Mutating a nanobody against a cupin type-2 domain-containing protein

The target was a cupin type-2 domain-containing protein: MSGKEPYASEDEFKKRVIHYPQVPLTELVPGSNSHLVFGERAMVSFLTMSANSYFPPHRHEAEQIMTVIEGYMDEIIEGKLYRVKKGDVIILPSNIEHGGRLREVDCKVIDIFIPPREDYREKYLKTLEKAKKGKN

The starting nanobody, numbered sequentially along its chain, was: QVQLQESGGGLVQAGGSLRLSCAASGSLFAQAVMGWYRQAPGKQRELVAAIIGRSSTYYANSVKGRFTISRDNAANTVYLQMNSLKPEDTAVYYCNVVNPEGPYSVDDYWGQGTQVTVSS

The predicted pose of the binder on its target:
Amino acid sequence: MSGKEPYASEDEFKKRVIHYPQVPLTELVPGSNSHLVFGERAMVSFLTMSANSYFPPHRHEAEQIMTVIEGYMDEIIEGKLYRVKKGDVIILPSNIEHGGRLREVDCKVIDIFIPPREDYREKYLKTLEKAKKGKN
Amino acid sequence: QVQLQESGGGLVQAGGSLRLSCAASGSLFAQAVMGWYRQAPGKQRELVAAIIGRSSTYYANSVKGRFTISRDNAANTVYLQMNSLKPEDTAVYYCNVVNPEGPYSVDDYWGQGTQVTVSS
Repeated sequence: MSGKEPYASEDEFKKRVIHYPQVPLTELVPGSNSHLVFGERAMVSFLTMSANSYFPPHRHEAEQIMTVIEGYMDEIIEGKLYRVKKGDVIILPSNIEHGGRLREVDCKVIDIFIPPREDYREKYLKTLEKAKKGKN
Repeated sequence: QVQLQESGGGLVQAGGSLRLSCAASGSLFAQAVMGWYRQAPGKQRELVAAIIGRSSTYYANSVKGRFTISRDNAANTVYLQMNSLKPEDTAVYYCNVVNPEGPYSVDDYWGQGTQVTVSS
């Protein structure tokens, strides 16, 4: 192709593309912080879980697909421990009880939720509200 | 600078309906948040409803089931349909947009406010 590639304008790019590291961090539980991105039928969480932290077992209607991108952890699924590491993908069906136990290293994961979680939407809005007040 | 144009307030009897609108100038970032806050006399301003990006909606518990937020992406306008209004809904309603240009820092912009008065 010639030098006339049909690149999007800045305005077109802005409407569709999110650079996730710049999305304000939302604390999901102590020691776990995420950049949250919301689509129409799904959401994505770019989560860092700190070493030695604990993500308490819980359940939610959304199906969760968790991909480990850095480090390792013990995922707790229906009371059993699964050692998961970089490259592992964990399928968590609707309403399955699950949690996480972090060992001596941080763990980074990408979570996809289908549909978007209402409780994370609320946490995200609270994060934005706090950041507004911090600008004074 | 994003500019917000609000309309739709007024006086209505309890049980009635009103529709607020807020148009934002320019193009909005994919995850910009548009929404409505309200402030009643003697109370702190509170978030009533918001839409994250195109379709992710939030409602305060006090308005769930009665209020609906929607967005016309072609006009960059959000609407707040307020049904089954109660005297407790009486407040100045403010349109707000957060991160209209992107997430680089959390910037927000406010409308001038529109009075909603619900008589018994």

All structures and binding outcomes here were computed, not measured.

In the first design, valine in place of the binder's Ser56 sharply lowered predicted binding. This CDR2 serine had hydrogen-bonded to the target's Arg121, which valine's side chain cannot do. That loss may have mattered, but the mutant could not be placed reliably on the target.

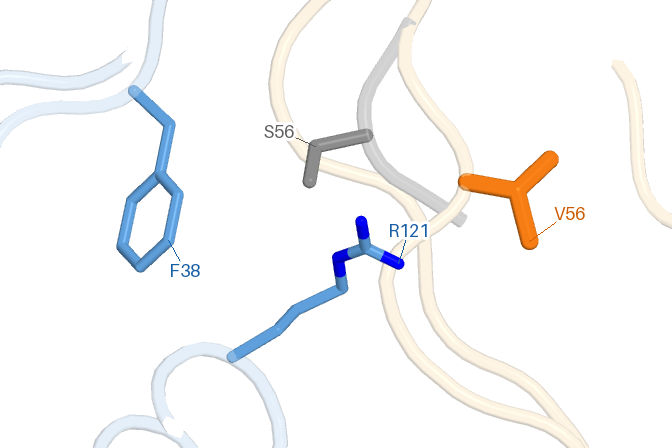
Valine (orange) in place of Ser56 (gray), overlaid on the parent's pose near target Phe38 and Arg121 (blue). The close-ups each come from a single predicted structure, whose polar contacts are dashed; some don't hold up in repeat predictions, and the text doesn't count them.

With serine in place of Gly102, the binder was predicted to bind more strongly than the parent. The CDR3 glycine had made no lasting contact, while serine grazed the target's Gln22 and Pro24, and the binder's Pro100 settled against that same proline. Serine may have helped by making the loop less flexible. This design became the parent.

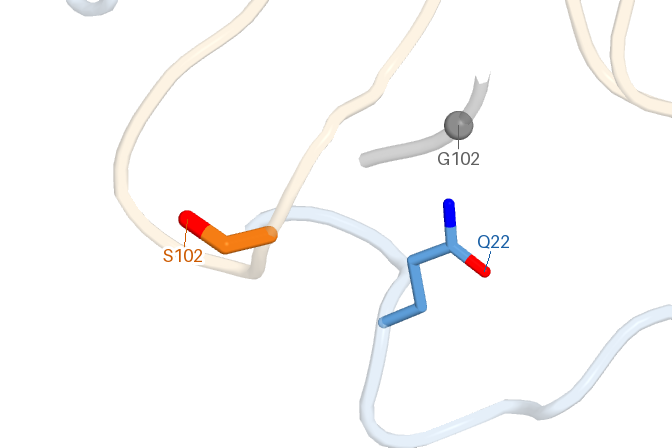
Serine in place of Gly102 near target Gln22, with the old binder overlaid on the new pose.

With glutamate in place of Leu28, predicted binding went down steeply. The CDR1 leucine had only brushed the target's Lys14, and the mutant had no dependable pose, so the contacts left the cause open. A negative charge may have been unwelcome near the target's acidic Glu10, Asp11 and Glu12.

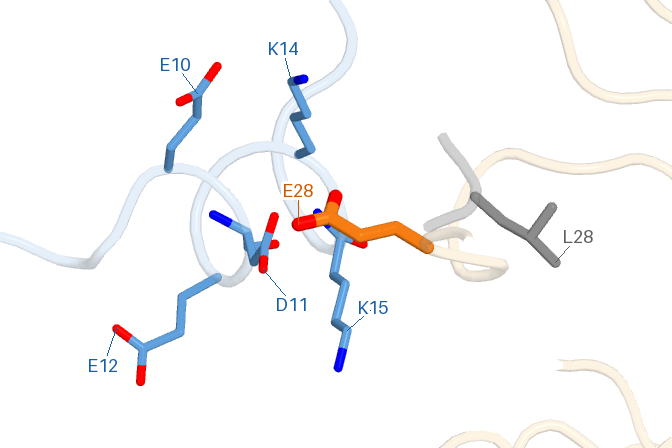
Glutamate in place of Leu28, overlaid on the parent's pose near target Glu10, Asp11, Glu12 and Lys14.

Leucine in place of Ile52, with glutamate in place of Ser56, rendered the binder less potent in the prediction. In CDR2, isoleucine had rested against the target's Phe38, Arg121, Tyr124 and Leu125; leucine, branching farther from the backbone, kept only the aromatic partners. Glutamate lost serine's hydrogen bond to target Arg121 and formed no salt bridge in return. Either mutation could have been responsible.

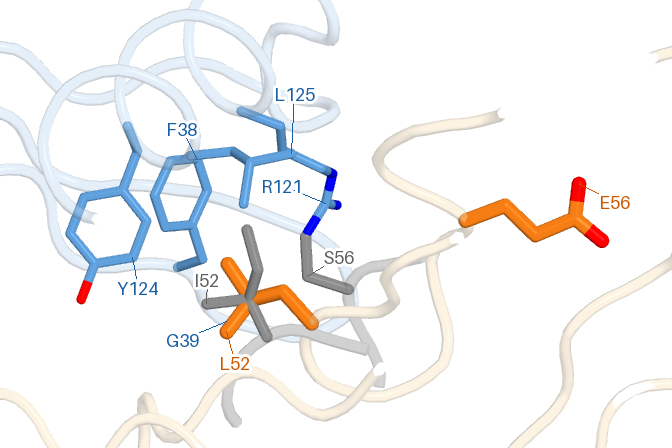
Leucine in place of Ile52 and glutamate in place of Ser56, near target Phe38, Arg121, Tyr124 and Leu125.

What happened with isoleucine in place of Val33 was that predicted binding fell sharply. The larger CDR1 residue kept the target's Leu125 and Leu128 and also reached Tyr124, but the binder's Gln31 and Val98 lost their packing against target Val37 and Leu128, respectively. The extra carbon may have crowded an already snug site.

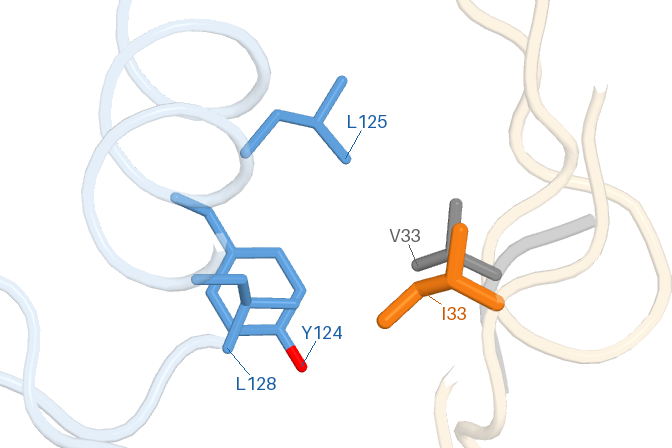
Isoleucine in place of Val33, near target Tyr124, Leu125 and Leu128.

In brief, the prediction for glutamine in place of Val98 was much worse. This CDR3 valine had lain against Leu128 and Lys132 on a target helix, and glutamine kept only the leucine. A longer, polar side chain probably fitted these aliphatic surfaces less well than a compact one.

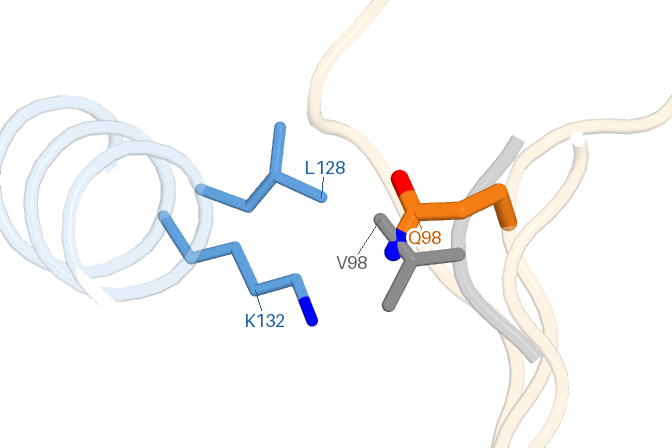
Glutamine in place of Val98, near target Leu128 and Lys132.

Here isoleucine in place of Ser105 kept predicted binding about steady, and the parent was retained. Neither residue at this CDR3 position engaged the target consistently, so the added hydrophobic surface apparently found no partner. The hydrogen bond from binder Gln31 to target Tyr124 disappeared at no evident cost.

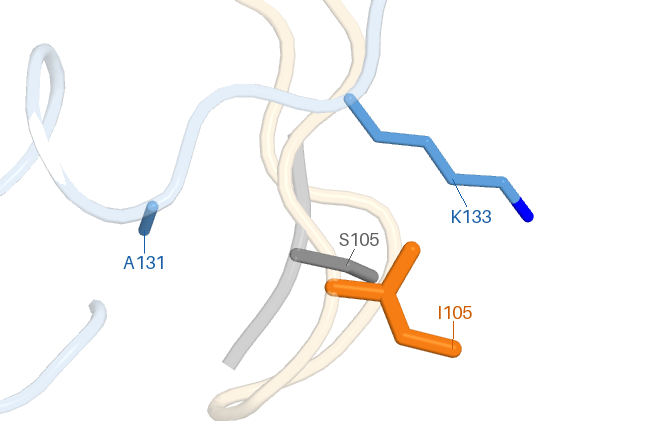
Isoleucine in place of Ser105, near target Ala131 and Lys133.

A design with arginine in place of Ser55 was predicted to bind about as strongly as the parent and was not kept. The CDR2 serine had touched the target's Glu40, and arginine added a salt bridge to it. The cost of ordering and desolvating a long, charged side chain may have cancelled the gain.

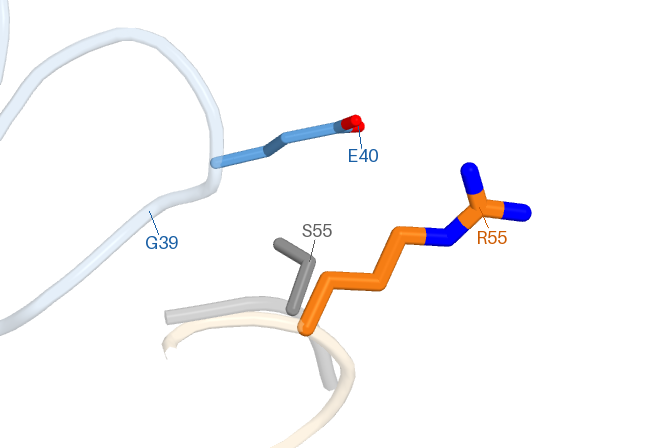
Arginine in place of Ser55, near target Gly39 and Glu40.

With serine in place of Thr57, predicted binding essentially stayed put, and so did the parent. Both residues hydrogen-bonded to the target's Arg121 through the CDR2 backbone, which probably explained why threonine's methyl group was dispensable.

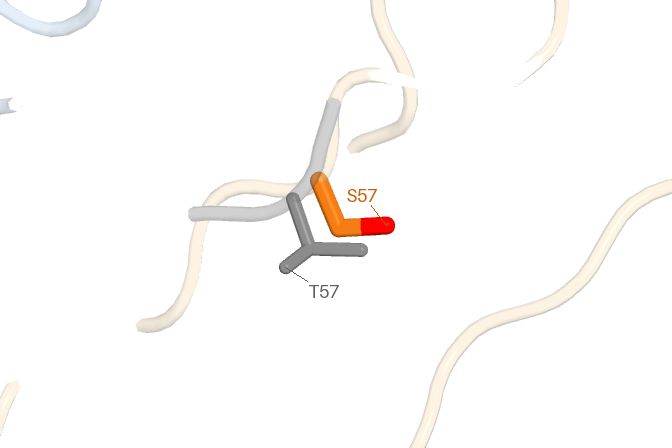
Serine in place of Thr57, with no target residue near enough to show.

Tyrosine in place of Phe29, with histidine in place of Ala30, rendered predicted binding far weaker. In CDR1, tyrosine stayed against the target's Lys14 but lost Gln22. Histidine preserved alanine's backbone bond to target Lys14 and its packing against Lys15 and Ile18, but lost Arg16. Added bulk may have disturbed this close approach, though neither mutation was tested alone.

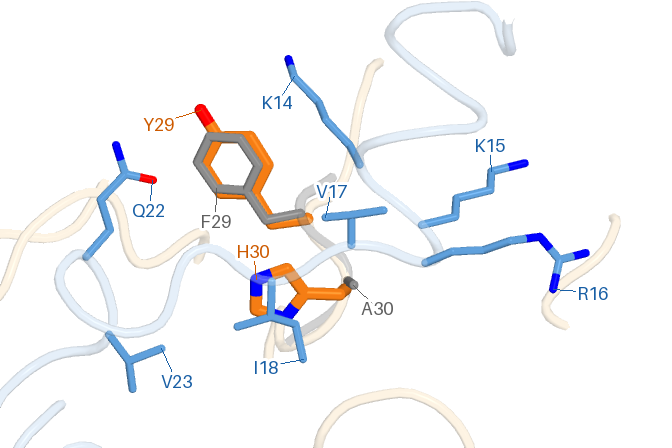
Tyrosine in place of Phe29 and histidine in place of Ala30, near target Lys14 through Ile18 and Gln22.

What happened with valine in place of Ala32 and threonine in place of Val98 was that predicted binding went up. Position 32 in CDR1 had no stable target contact before or after. Threonine, shaped like valine but bearing a hydroxyl, stayed against the target's Lys132 and added a hydrogen bond to it, while losing Leu128. That bond may have helped, but so might an indirect effect of Val32. Both mutations were carried forward.

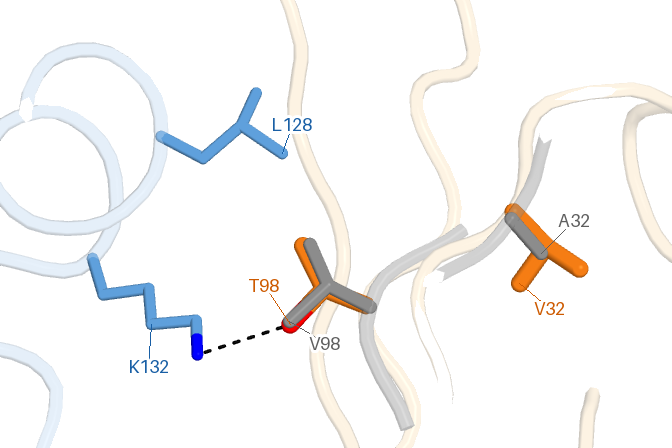
Valine in place of Ala32 and threonine in place of Val98, near target Leu128 and Lys132.

Summed up, aspartate in place of Asn96 with glycine in place of Thr98 was predicted to be far worse. Aspartate turned a CDR3 hydrogen bond with the target's Lys132 into a salt bridge, but glycine gave up threonine's packing and hydrogen bond to that lysine. The resulting gap or a looser loop may have outweighed the charge pairing, although the mutations were not separated.

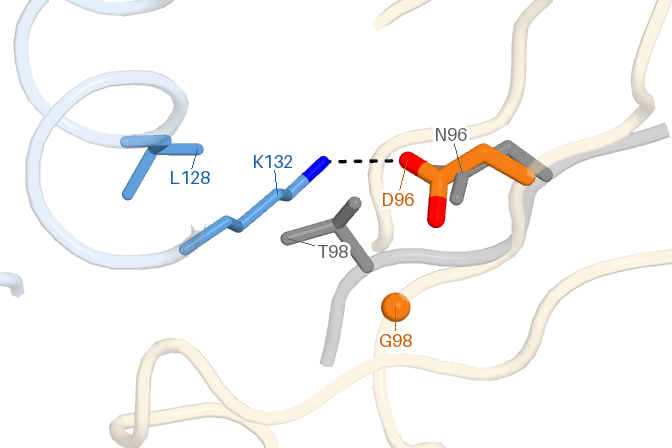
Aspartate in place of Asn96 and glycine in place of Thr98, near target Leu128 and Lys132.

Here alanine in place of Pro103 raised predicted binding and gave a new parent. The CDR3 proline had only skimmed the target from Pro21 to Pro24. Alanine nestled against target Leu25 and bonded to it backbone to backbone, while binder Ser102 formed a similar hydrogen bond with target Gln22. Proline lacks an amide hydrogen and restricts the chain, so replacing it plausibly let the backbones pair.

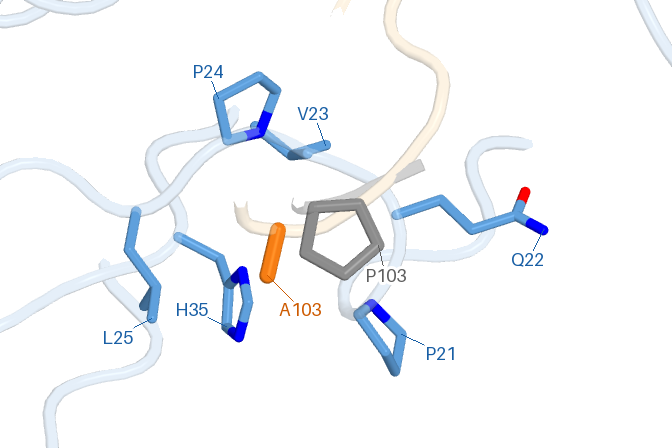
Alanine in place of Pro103, near target Pro21 through Leu25 and His35.

With serine in place of Ile52 and aspartate in place of Glu101, the binder was predicted to bind far more weakly than the parent. Serine surrendered isoleucine's packing against the target's Phe38, Tyr124 and Leu125, and scarcely reached Arg121. Position 101 in CDR3 merely brushed target Gln22 either way, making the lost hydrophobic contact the likelier, though unproven, cause.

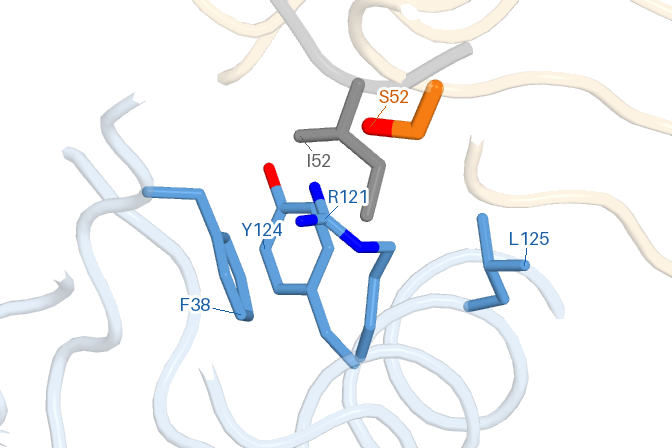
Serine in place of Ile52, near target Phe38, Arg121, Tyr124 and Leu125.

With tryptophan in place of Gln31 and phenylalanine in place of Ile52, predicted binding dropped steeply. The CDR1 glutamine had hydrogen-bonded to the target's Tyr124 and to the backbone of its strand residues Leu36 and Phe38. Tryptophan lost those bonds and lay along target Val17, Ile18, His19, Gln22 and Val23. Phenylalanine kept all of isoleucine's partners, which pointed toward the lost strand bonds without excluding crowding at position 52.

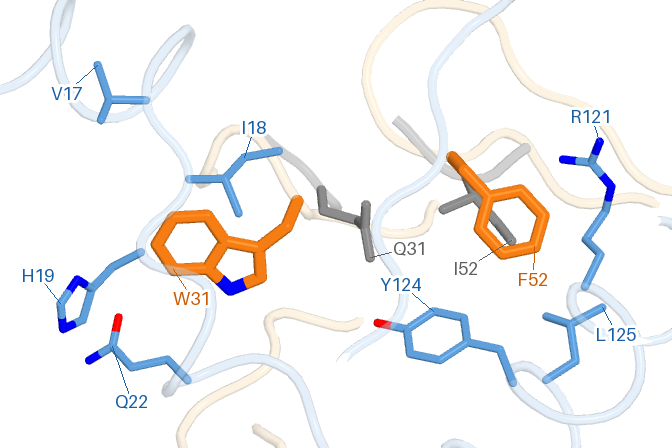
Tryptophan in place of Gln31 and phenylalanine in place of Ile52, near target Ile18, Gln22, Arg121 and Tyr124.

Glutamine in place of Asp108 rendered the binder less potent in the prediction. The CDR3 aspartate had leaned on the target's Lys132, whereas glutamine hydrogen-bonded to the backbone of target Leu128. The lysine also lost its hydrogen bond with binder Asn96 and its packing with Thr98, suggesting that the negative charge had helped position it.

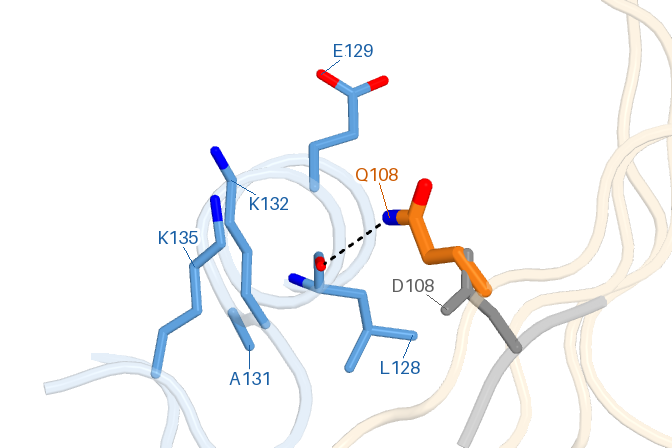
Glutamine in place of Asp108, near target Leu128, Lys132 and Lys135.

The best design, predicted to bind far better than the start, carried Val32, Thr98, Ser102 and Ala103: QVQLQESGGGLVQAGGSLRLSCAASGSLFAQVVMGWYRQAPGKQRELVAAIIGRSSTYYANSVKGRFTISRDNAANTVYLQMNSLKPEDTAVYYCNVTNPESAYSVDDYWGQGTQVTVSS

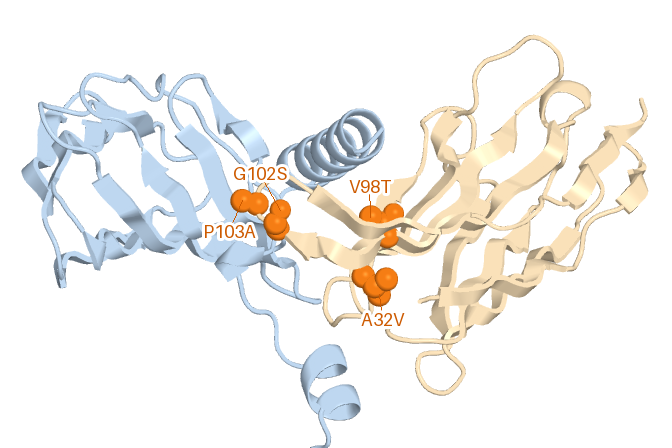
The final complex, with the target pale blue, the binder pale orange and the mutated side chains as orange spheres.

In CDR1, the predictions favored a small Ala30 against the target's Lys14 to Ile18 stretch, Gln31 bonding to the target's strand backbone, and valine over isoleucine at position 33. In CDR2, they favored hydrophobic Ile52 against target Phe38, Arg121, Tyr124 and Leu125, with a small, polar Ser56 and the backbone of position 57 holding that arginine. The binder's Tyr37 and Tyr58 also met the target but were never varied.

In CDR3, they favored surrounding the target's Lys132 with polar Asn96, compact Thr98 (introduced alongside Val32) and acidic Asp108, and letting the binder's Ser102 and Ala103 pair with the target backbone at Gln22 and Leu25. They disfavored glutamate at binder position 28, proline at 103, and designs that enlarged or hollowed out closely packed positions. A new salt bridge was no guarantee of better predicted binding.